# Antibody Fv design against a bacterial DUF1653 domain-containing protein

Target, a bacterial DUF1653 domain-containing protein: MKVKKGIYKHFKGHTYKVIGIGRHSESLEEFVVYINTEDENDIWLRPEKMFLENVTKDGETFPRFQFIKED

Starting Fv, numbered sequentially along each chain: VH: QVQLQQSGAELVRPGTSVKISCKASGYTFKGYFMGWVKQRPGHGLEWIGDILPSKGITNYNEKFKGKATLTADTSSSTAYMQLSSLTSEDSAVYFCATLLGPGAYWGQGTTLTVSS VL: DIQMTQSSSSFSVSLGDRTTITCKASEDIRNLLAWFQQKPGNAPRLLISGASNLRTGVPSRFSGSGSGKDYTLSITSLQTEDVATYYCQQYYIVPVTFGGGTKLEIK

Every structure here was predicted, and every binding outcome was inferred from those predictions, with nothing measured.

## Heavy CDR-H1 and CDR-H2

The first mutant, heavy Y32D, was more likely to bind than the start, by the model, and became the best design so far. The starting Fv had no reliable pose. The mutant had one, but its CDR-H1 Asp32 made no consistent contact with the target, so direct contacts did not explain the gain.

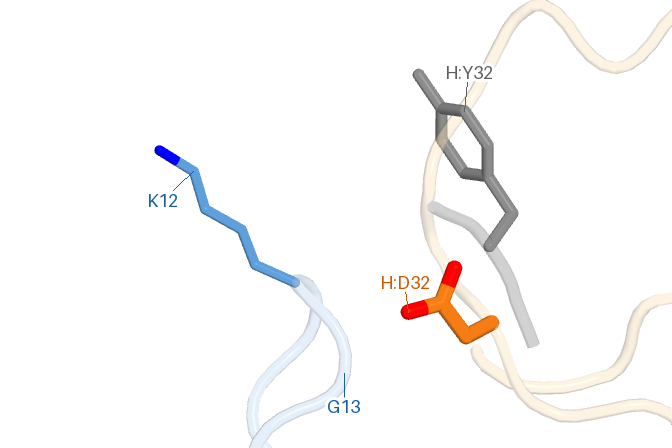
Heavy Y32D near target Lys12 and Gly13, with the old side chain gray, the new one orange and the target's residues blue. Each close-up shows one of several predicted models, with close polar atoms joined by dashes; the discussion ignores those that don't recur across predictions.

Heavy D50N with heavy L52R lowered the modelled chance of binding. In CDR-H2, Asp50 had formed a salt bridge with target Lys9, while Leu52 grazed target Gly13. The mutant could not be placed with confidence. Removing an acid and adding a base near a lysine may have made the local charge unfavorable.

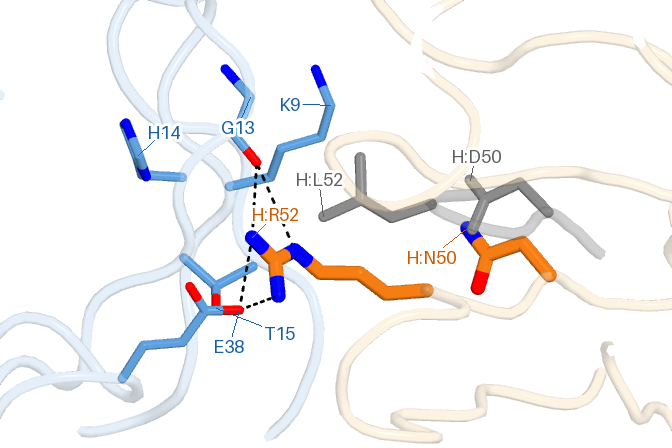
Heavy L52R and D50N with target Lys9, Gly13, His14, Thr15 and Glu38.

## The light loops and heavy CDR-H3

With heavy F29Y and light L32F, the Fv was far less likely to bind, by the model, and its pose became uncertain. Heavy Phe29 had made no lasting target contact, whereas light Leu32 in CDR-L1 had rested against target Asn54 and Pro63. A rigid ring may have fitted that spot poorly, though the heavy swap could also have contributed.

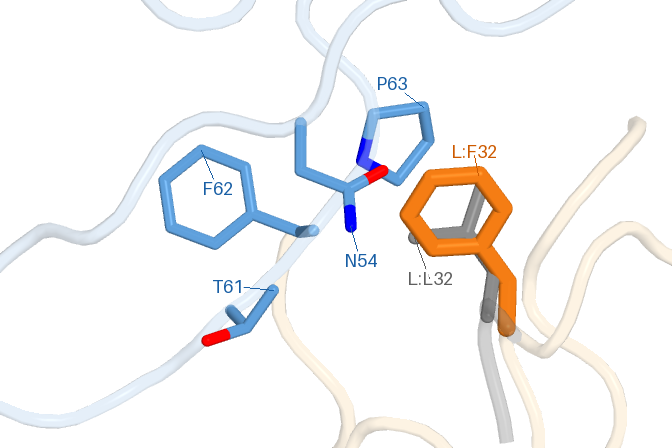
Light L32F beside target Asn54, Thr61, Phe62 and Pro63.

Combining heavy G31Y, light L32S and light G50P made predicted binding far less likely and left no dependable pose. Heavy Gly31 had no regular target contact, and light Gly50 in CDR-L2 had only brushed target Thr61. Serine would offer little of light Leu32's nonpolar surface to target Asn54 and Pro63, and proline restricts a backbone that glycine leaves flexible. Either could have mattered.

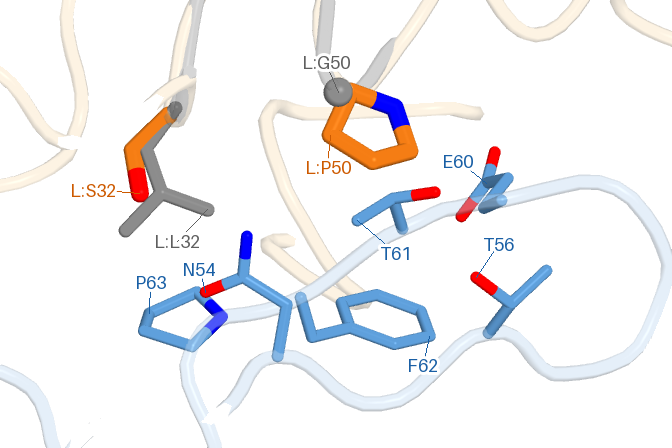
Light L32S and G50P, laid onto the earlier design's pose, with target Asn54, Thr56 and Glu60 through Pro63.

Heavy G101Y plus light Y92Q gave a mutant less likely to bind, by the model. Heavy Gly101 in CDR-H3 had skimmed target Phe62, and light Tyr92 in CDR-L3 had lightly touched target Gln66 and Phe67. No trustworthy pose remained, perhaps because a tyrosine needed more room than the glycine site offered.

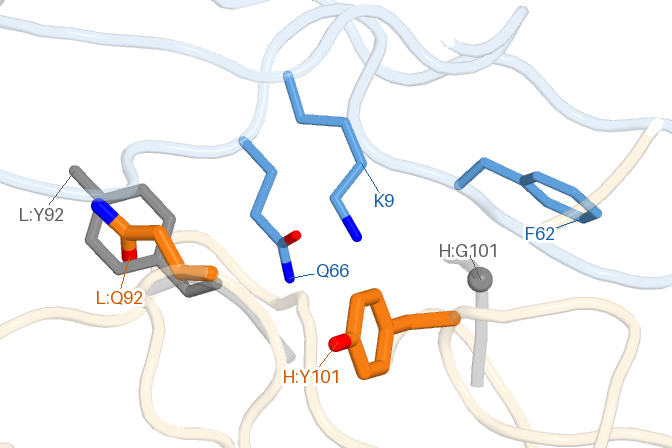
Heavy G101Y and light Y92Q with target Lys9, Phe62 and Gln66.

The single swap light Y91R left the Fv far less likely to bind in the prediction. Tyr91 in CDR-L3 had hydrogen-bonded to the backbone of target Thr61, packed against Thr61 and Pro63, and used its own backbone to bond with target Gln66. With arginine, the pose was unresolved. A flexible, charged side chain probably could not replace a flat ring that both covers proline and presents a hydroxyl.

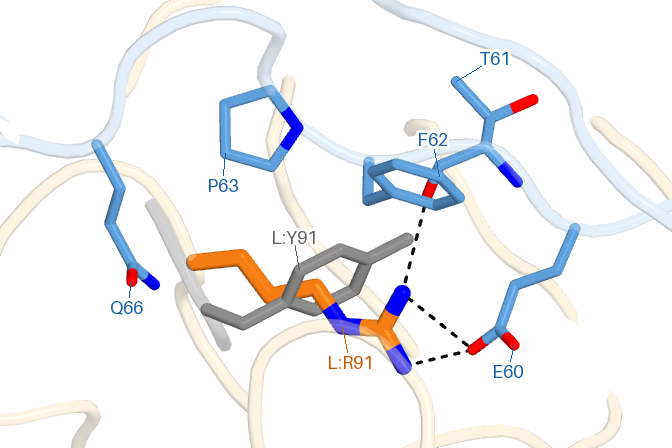
Light Y91R with target Glu60, Thr61, Phe62, Pro63 and Gln66.

Heavy L100S together with light Y92L was more likely to bind, by the model, and became the best design so far, keeping heavy Asp32. Heavy Leu100 had lain against target Lys9 and Phe11, while the serine only grazed target Phe62. Light position 92 went from faint contact with target Gln66 and Phe67 to a main-chain hydrogen bond with Phe67. Smaller side chains may have let CDR-L3 settle closer to that strand, but neither swap was tested alone.

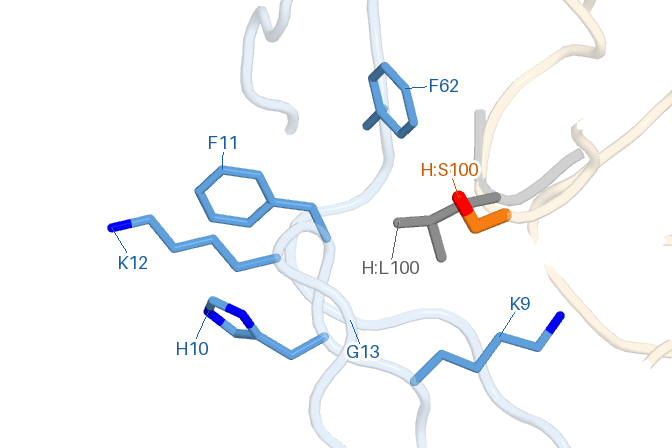
Heavy L100S with target Lys9 through Gly13 and Phe62.

## Around target Glu60 and the interface edges

Heavy A104F, light S49D and light L92M together made binding far more likely, by the model, and all were carried forward in the best design so far. Heavy Phe104 packed against target Glu60, which the alanine had hardly reached. In the light framework, Asp49 kept serine's hydrogen bond to the target Thr61 backbone but lost the one to Glu60, instead lying against that like-charged residue. Light Met92 gave up the main-chain bond to target Phe67 and only brushed Pro63, Gln66 and Phe67.

Elsewhere, heavy Phe33 gained packing on target Ile68, heavy Ser100 bonded to target Gln66, and the heavy Gly103 backbone bonded to target Glu60. The salt bridge from heavy Asp50 to target Lys9 disappeared. A better overall fit may have outweighed the adjacent acids, with no single swap clearly responsible.

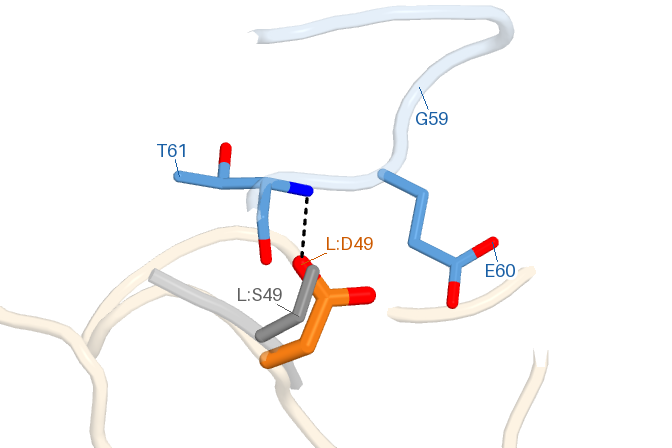
Light S49D beside target Gly59, Glu60 and Thr61.

On that background, heavy T58E was less likely to bind, by the model. Neither residue at this CDR-H2 position held a stable target contact. Heavy Ser100 nevertheless lost its bond to target Gln66, and light Asp49 lost contact with target Glu60, suggesting an indirect shift in the pose.

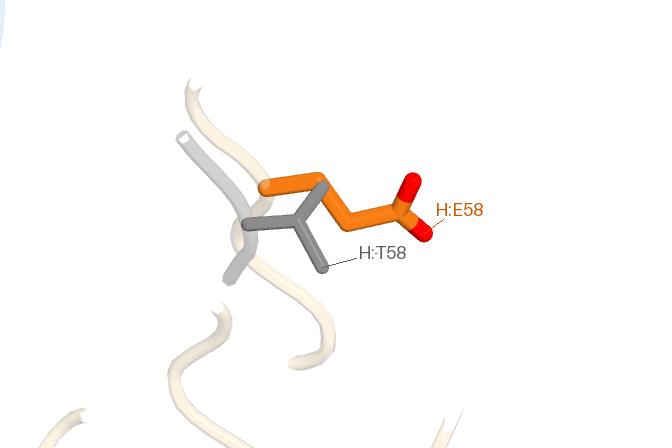
Heavy T58E, with no target residue close enough to be drawn.

## Light CDR-L1 and the heavy loops

The chance of binding fell sharply in the model for heavy G103S with light R30T. Light Arg30 had packed on target Leu52 and hydrogen-bonded to its backbone, whereas the shorter threonine kept only the main-chain bond to target Asn54. Heavy Ser103 lost glycine's backbone bond to target Glu60, and heavy Phe104 and light Asp49 stopped packing there too. Light Leu32 gained contact with target Thr61, but two separate anchors seemed to have loosened.

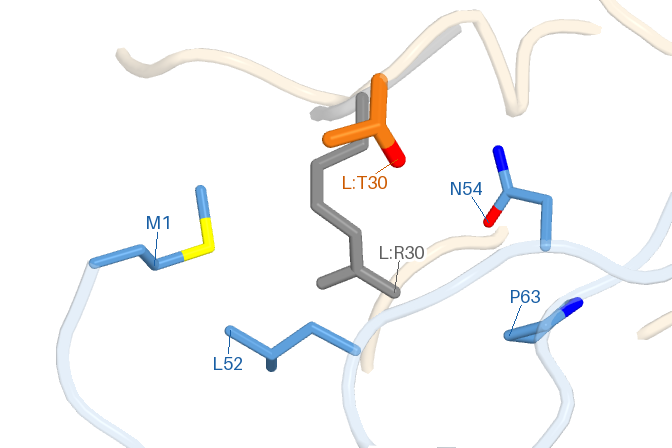
Light R30T with target Met1, Leu52, Asn54 and Pro63.

Heavy G103S, light R30T and light M92L were, as a set, far less likely to bind than the best design so far, by the model. Light Leu92 packed against target Met1 in place of methionine's faint contacts. Light Thr30 again missed target Leu52, and heavy Ser103 and Phe104 again lost their hold on target Glu60. The new nonpolar contact apparently could not compensate.

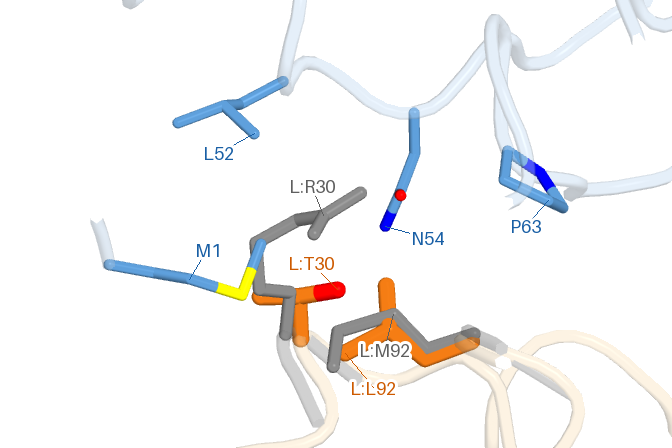
Light R30T and M92L with target Met1, Leu52, Asn54 and Pro63.

A mutant carrying heavy T58E, light R30T and light M92L also came out far less likely to bind in the model. Heavy Glu58 made no steady contact. Light Thr30 packed on target Met1 instead of Leu52, and light Leu92 just skimmed Met1, Gln66 and Phe67. Heavy Phe104 gained packing on target Phe62, but heavy Pro102 lost it, and the bonds from heavy Ser100 to target Gln66 and heavy Gly103 to target Glu60 vanished. R30T was common to these three mutants, which made it a suspect, although it was never isolated.

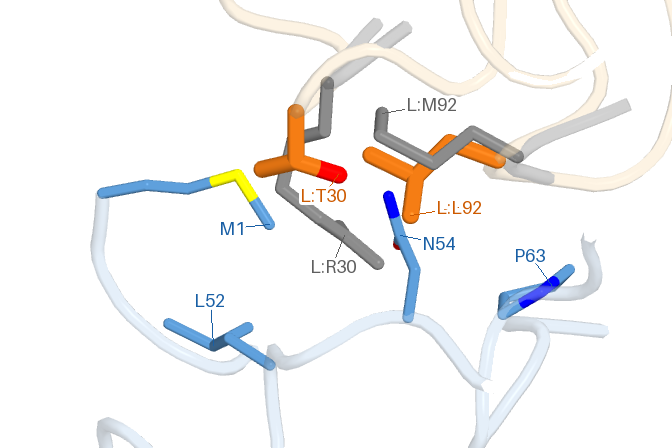
Light R30T and M92L in the mutant with heavy T58E, alongside target Met1, Leu52, Asn54 and Pro63.

Pairing heavy I57L with heavy G103D made the Fv far less likely to bind, by the model. In CDR-H2, Leu57 brushed target Thr15, Ile68 and Lys69 just as isoleucine had. Asp103 put a negative charge near target Glu60 and lost the backbone bond to it, while heavy Phe104 and light Asp49 also lost their packing there. Repulsion may have contributed, but neutral serine had lost the same bond, suggesting that this part of CDR-H3 needed glycine's small size or flexibility.

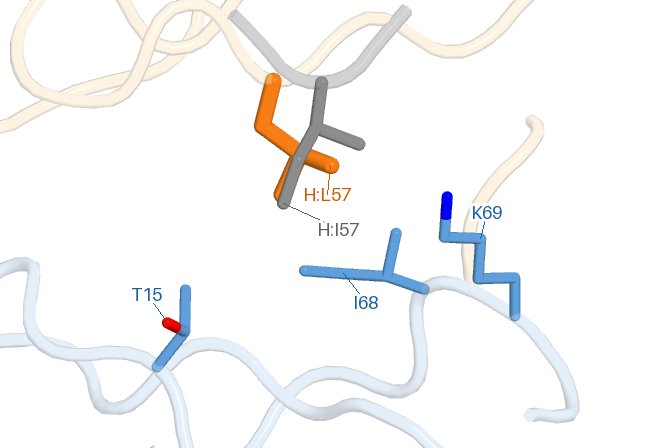
Heavy I57L with target Thr15, Ile68 and Lys69.

## Along target Glu60 to Pro63

For heavy G101A with light L32R, the model judged binding far less likely and found no convincing pose. Heavy Gly101 had sat lightly against target Lys9, Glu60 and Phe62, and light Leu32 had packed on target Asn54, Phe62 and Pro63. Aromatic, small polar and charged replacements for Leu32 had all accompanied large losses. That fitted a need for a medium-sized aliphatic residue, though each came with other swaps.

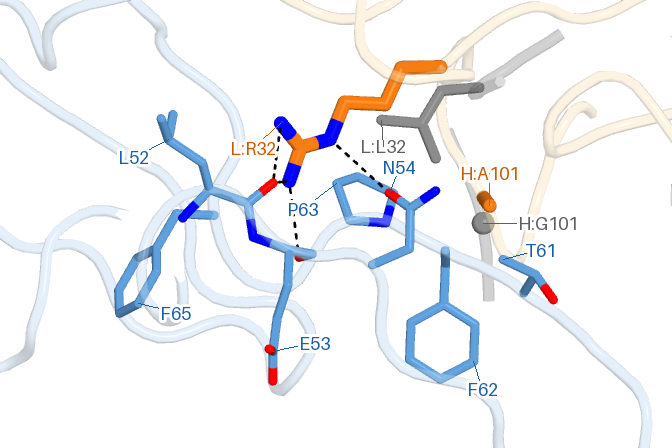
Light L32R and heavy G101A with target Leu52 through Asn54, Thr61 through Pro63, and Phe65.

Light D49E and light G50R yielded a mutant far less likely to bind, by the model, with no settled pose. Light Asp49 had lain against target Glu60 and bonded to the Thr61 backbone, while light Gly50 just touched Thr61. Both swaps added length, so crowding was a plausible cause, even though arginine offered a charge opposite to the target's glutamate.

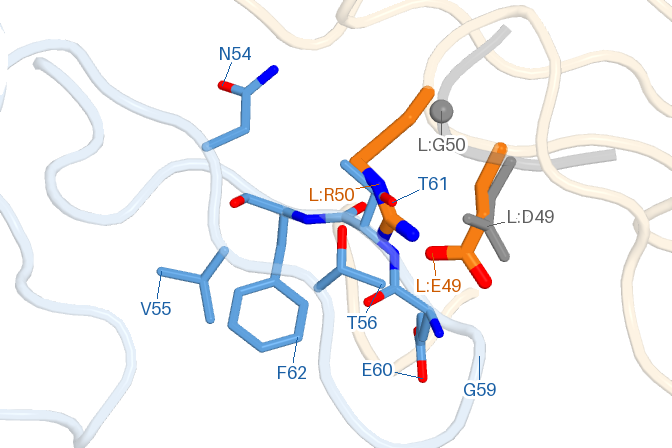
Light D49E and G50R, laid onto the earlier design's pose, with target Asn54 through Thr56 and Gly59 through Phe62.

## Target Gln66 to Lys69 and the flanking loops

Heavy N59R plus light I93D was far less likely to bind in the prediction. Heavy Asn59 had scarcely met target Ile68, while arginine packed on it and bonded to the backbone of Phe67 and Ile68. Light Asp93 traded isoleucine's packing on target Phe67 for a salt bridge with target Lys4. Heavy Leu52 and Ile57 gained packing, but light Tyr91 and Val94 lost contacts with target Gln66, and heavy Phe104 left target Glu60. The added contacts seemingly did not repay the disturbance to CDR-L3.

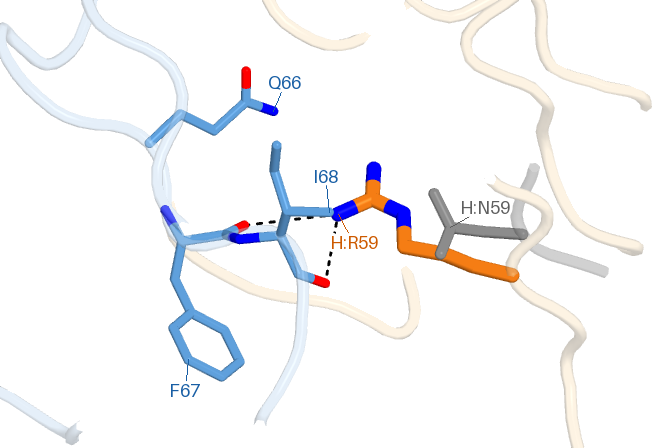
Heavy N59R with target Gln66, Phe67 and Ile68.

Heavy G31S with light P95L was more likely to bind, by the model, and took over as the best design so far. Heavy Ser31 grazed target Lys9 and Gly13 as glycine had, and light position 95 had no steady contact before or after. The changes lay elsewhere: the heavy Thr58 backbone bonded to target Lys69, light Val94 packed on target Phe67, and heavy Ser100 now bonded to target Gln66 through its backbone instead of its side chain. Removing proline may have relaxed CDR-L3, though the serine's share was unknown.

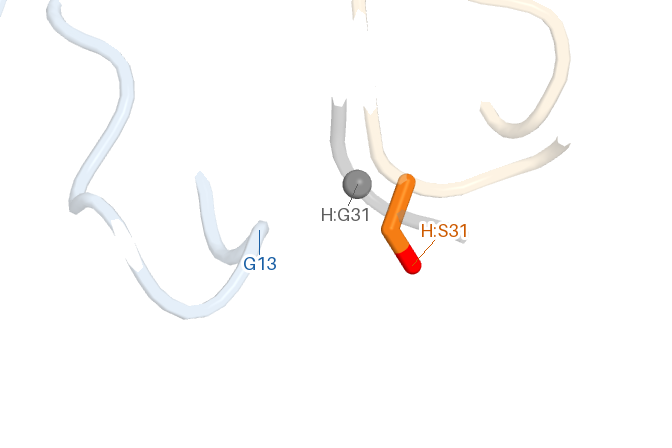
Heavy G31S beside target Gly13.

With heavy F33L and light R30M, modelled binding became far less likely. Heavy Phe33 had spanned target Lys9 and Ile68, but leucine reached only Lys9. Light Met30 kept the main-chain bond to target Asn54 and lost arginine's packing and hydrogen bond at target Leu52. Methionine, like threonine, lacks the long, hydrogen-donating side chain that this spot seemed to favor.

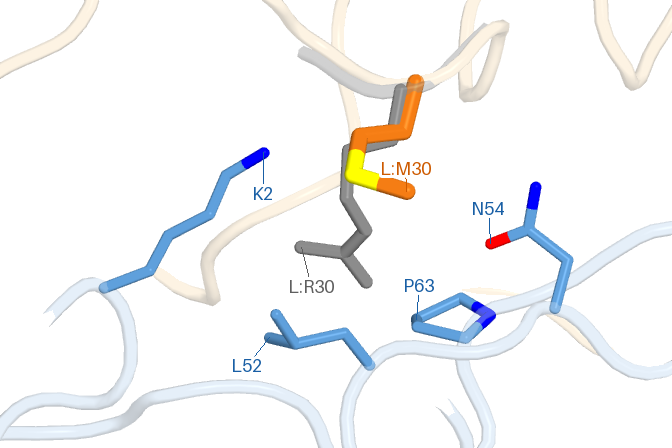
Light R30M with target Lys2, Leu52, Asn54 and Pro63.

## The interface as a whole

The best design overall carried heavy G31S, Y32D, L100S and A104F with light S49D, Y92M and P95L. By the model, it was far more likely to bind than the start, and its interface was confidently predicted.

Final Fv: VH: QVQLQQSGAELVRPGTSVKISCKASGYTFKSDFMGWVKQRPGHGLEWIGDILPSKGITNYNEKFKGKATLTADTSSSTAYMQLSSLTSEDSAVYFCATLSGPGFYWGQGTTLTVSS VL: DIQMTQSSSSFSVSLGDRTTITCKASEDIRNLLAWFQQKPGNAPRLLIDGASNLRTGVPSRFSGSGSGKDYTLSITSLQTEDVATYYCQQYMIVLVTFGGGTKLEIK

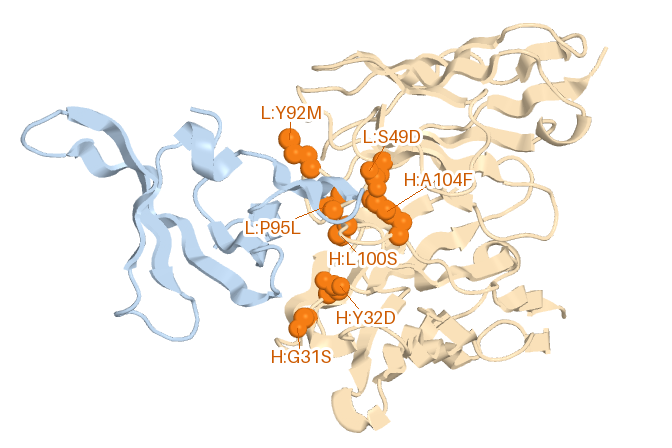
The whole final complex, with the target pale blue, the binder pale orange and side chains that differ from the start as orange spheres.

The predictions favored close cover of target Glu60 to Pro63. That meant an aromatic hydrogen-bonding residue at light Tyr91, aliphatic packing from light Leu32, and a compact CDR-H3, with heavy Pro102 on target Phe62 and heavy Gly103 bonding to target Glu60. Light Asp49 and Asn53 supplied hydrogen bonds to target Thr61, and light Arg55 formed a salt bridge with Glu60.

Along target Gln66 to Lys69, they favored nonpolar side chains at light Ile93, light Val94 and heavy Phe33, supported by backbone bonds from light Tyr91 and Val94 and heavy Thr58 and Ser100. At the edges, light Arg30 reached target Leu52, heavy Asp32 paired with target Lys9, and heavy Lys55 paired with target Glu38.

The predictions argued most directly against arginine at light 91 and glutamate at heavy 58. With less certainty, because the swaps came in groups, they also disfavored enlarging the glycines at heavy 101, heavy 103 and light 50, replacing light Arg30 or Leu32, shrinking heavy Phe33, and trading the packing on target Phe67 for a salt bridge.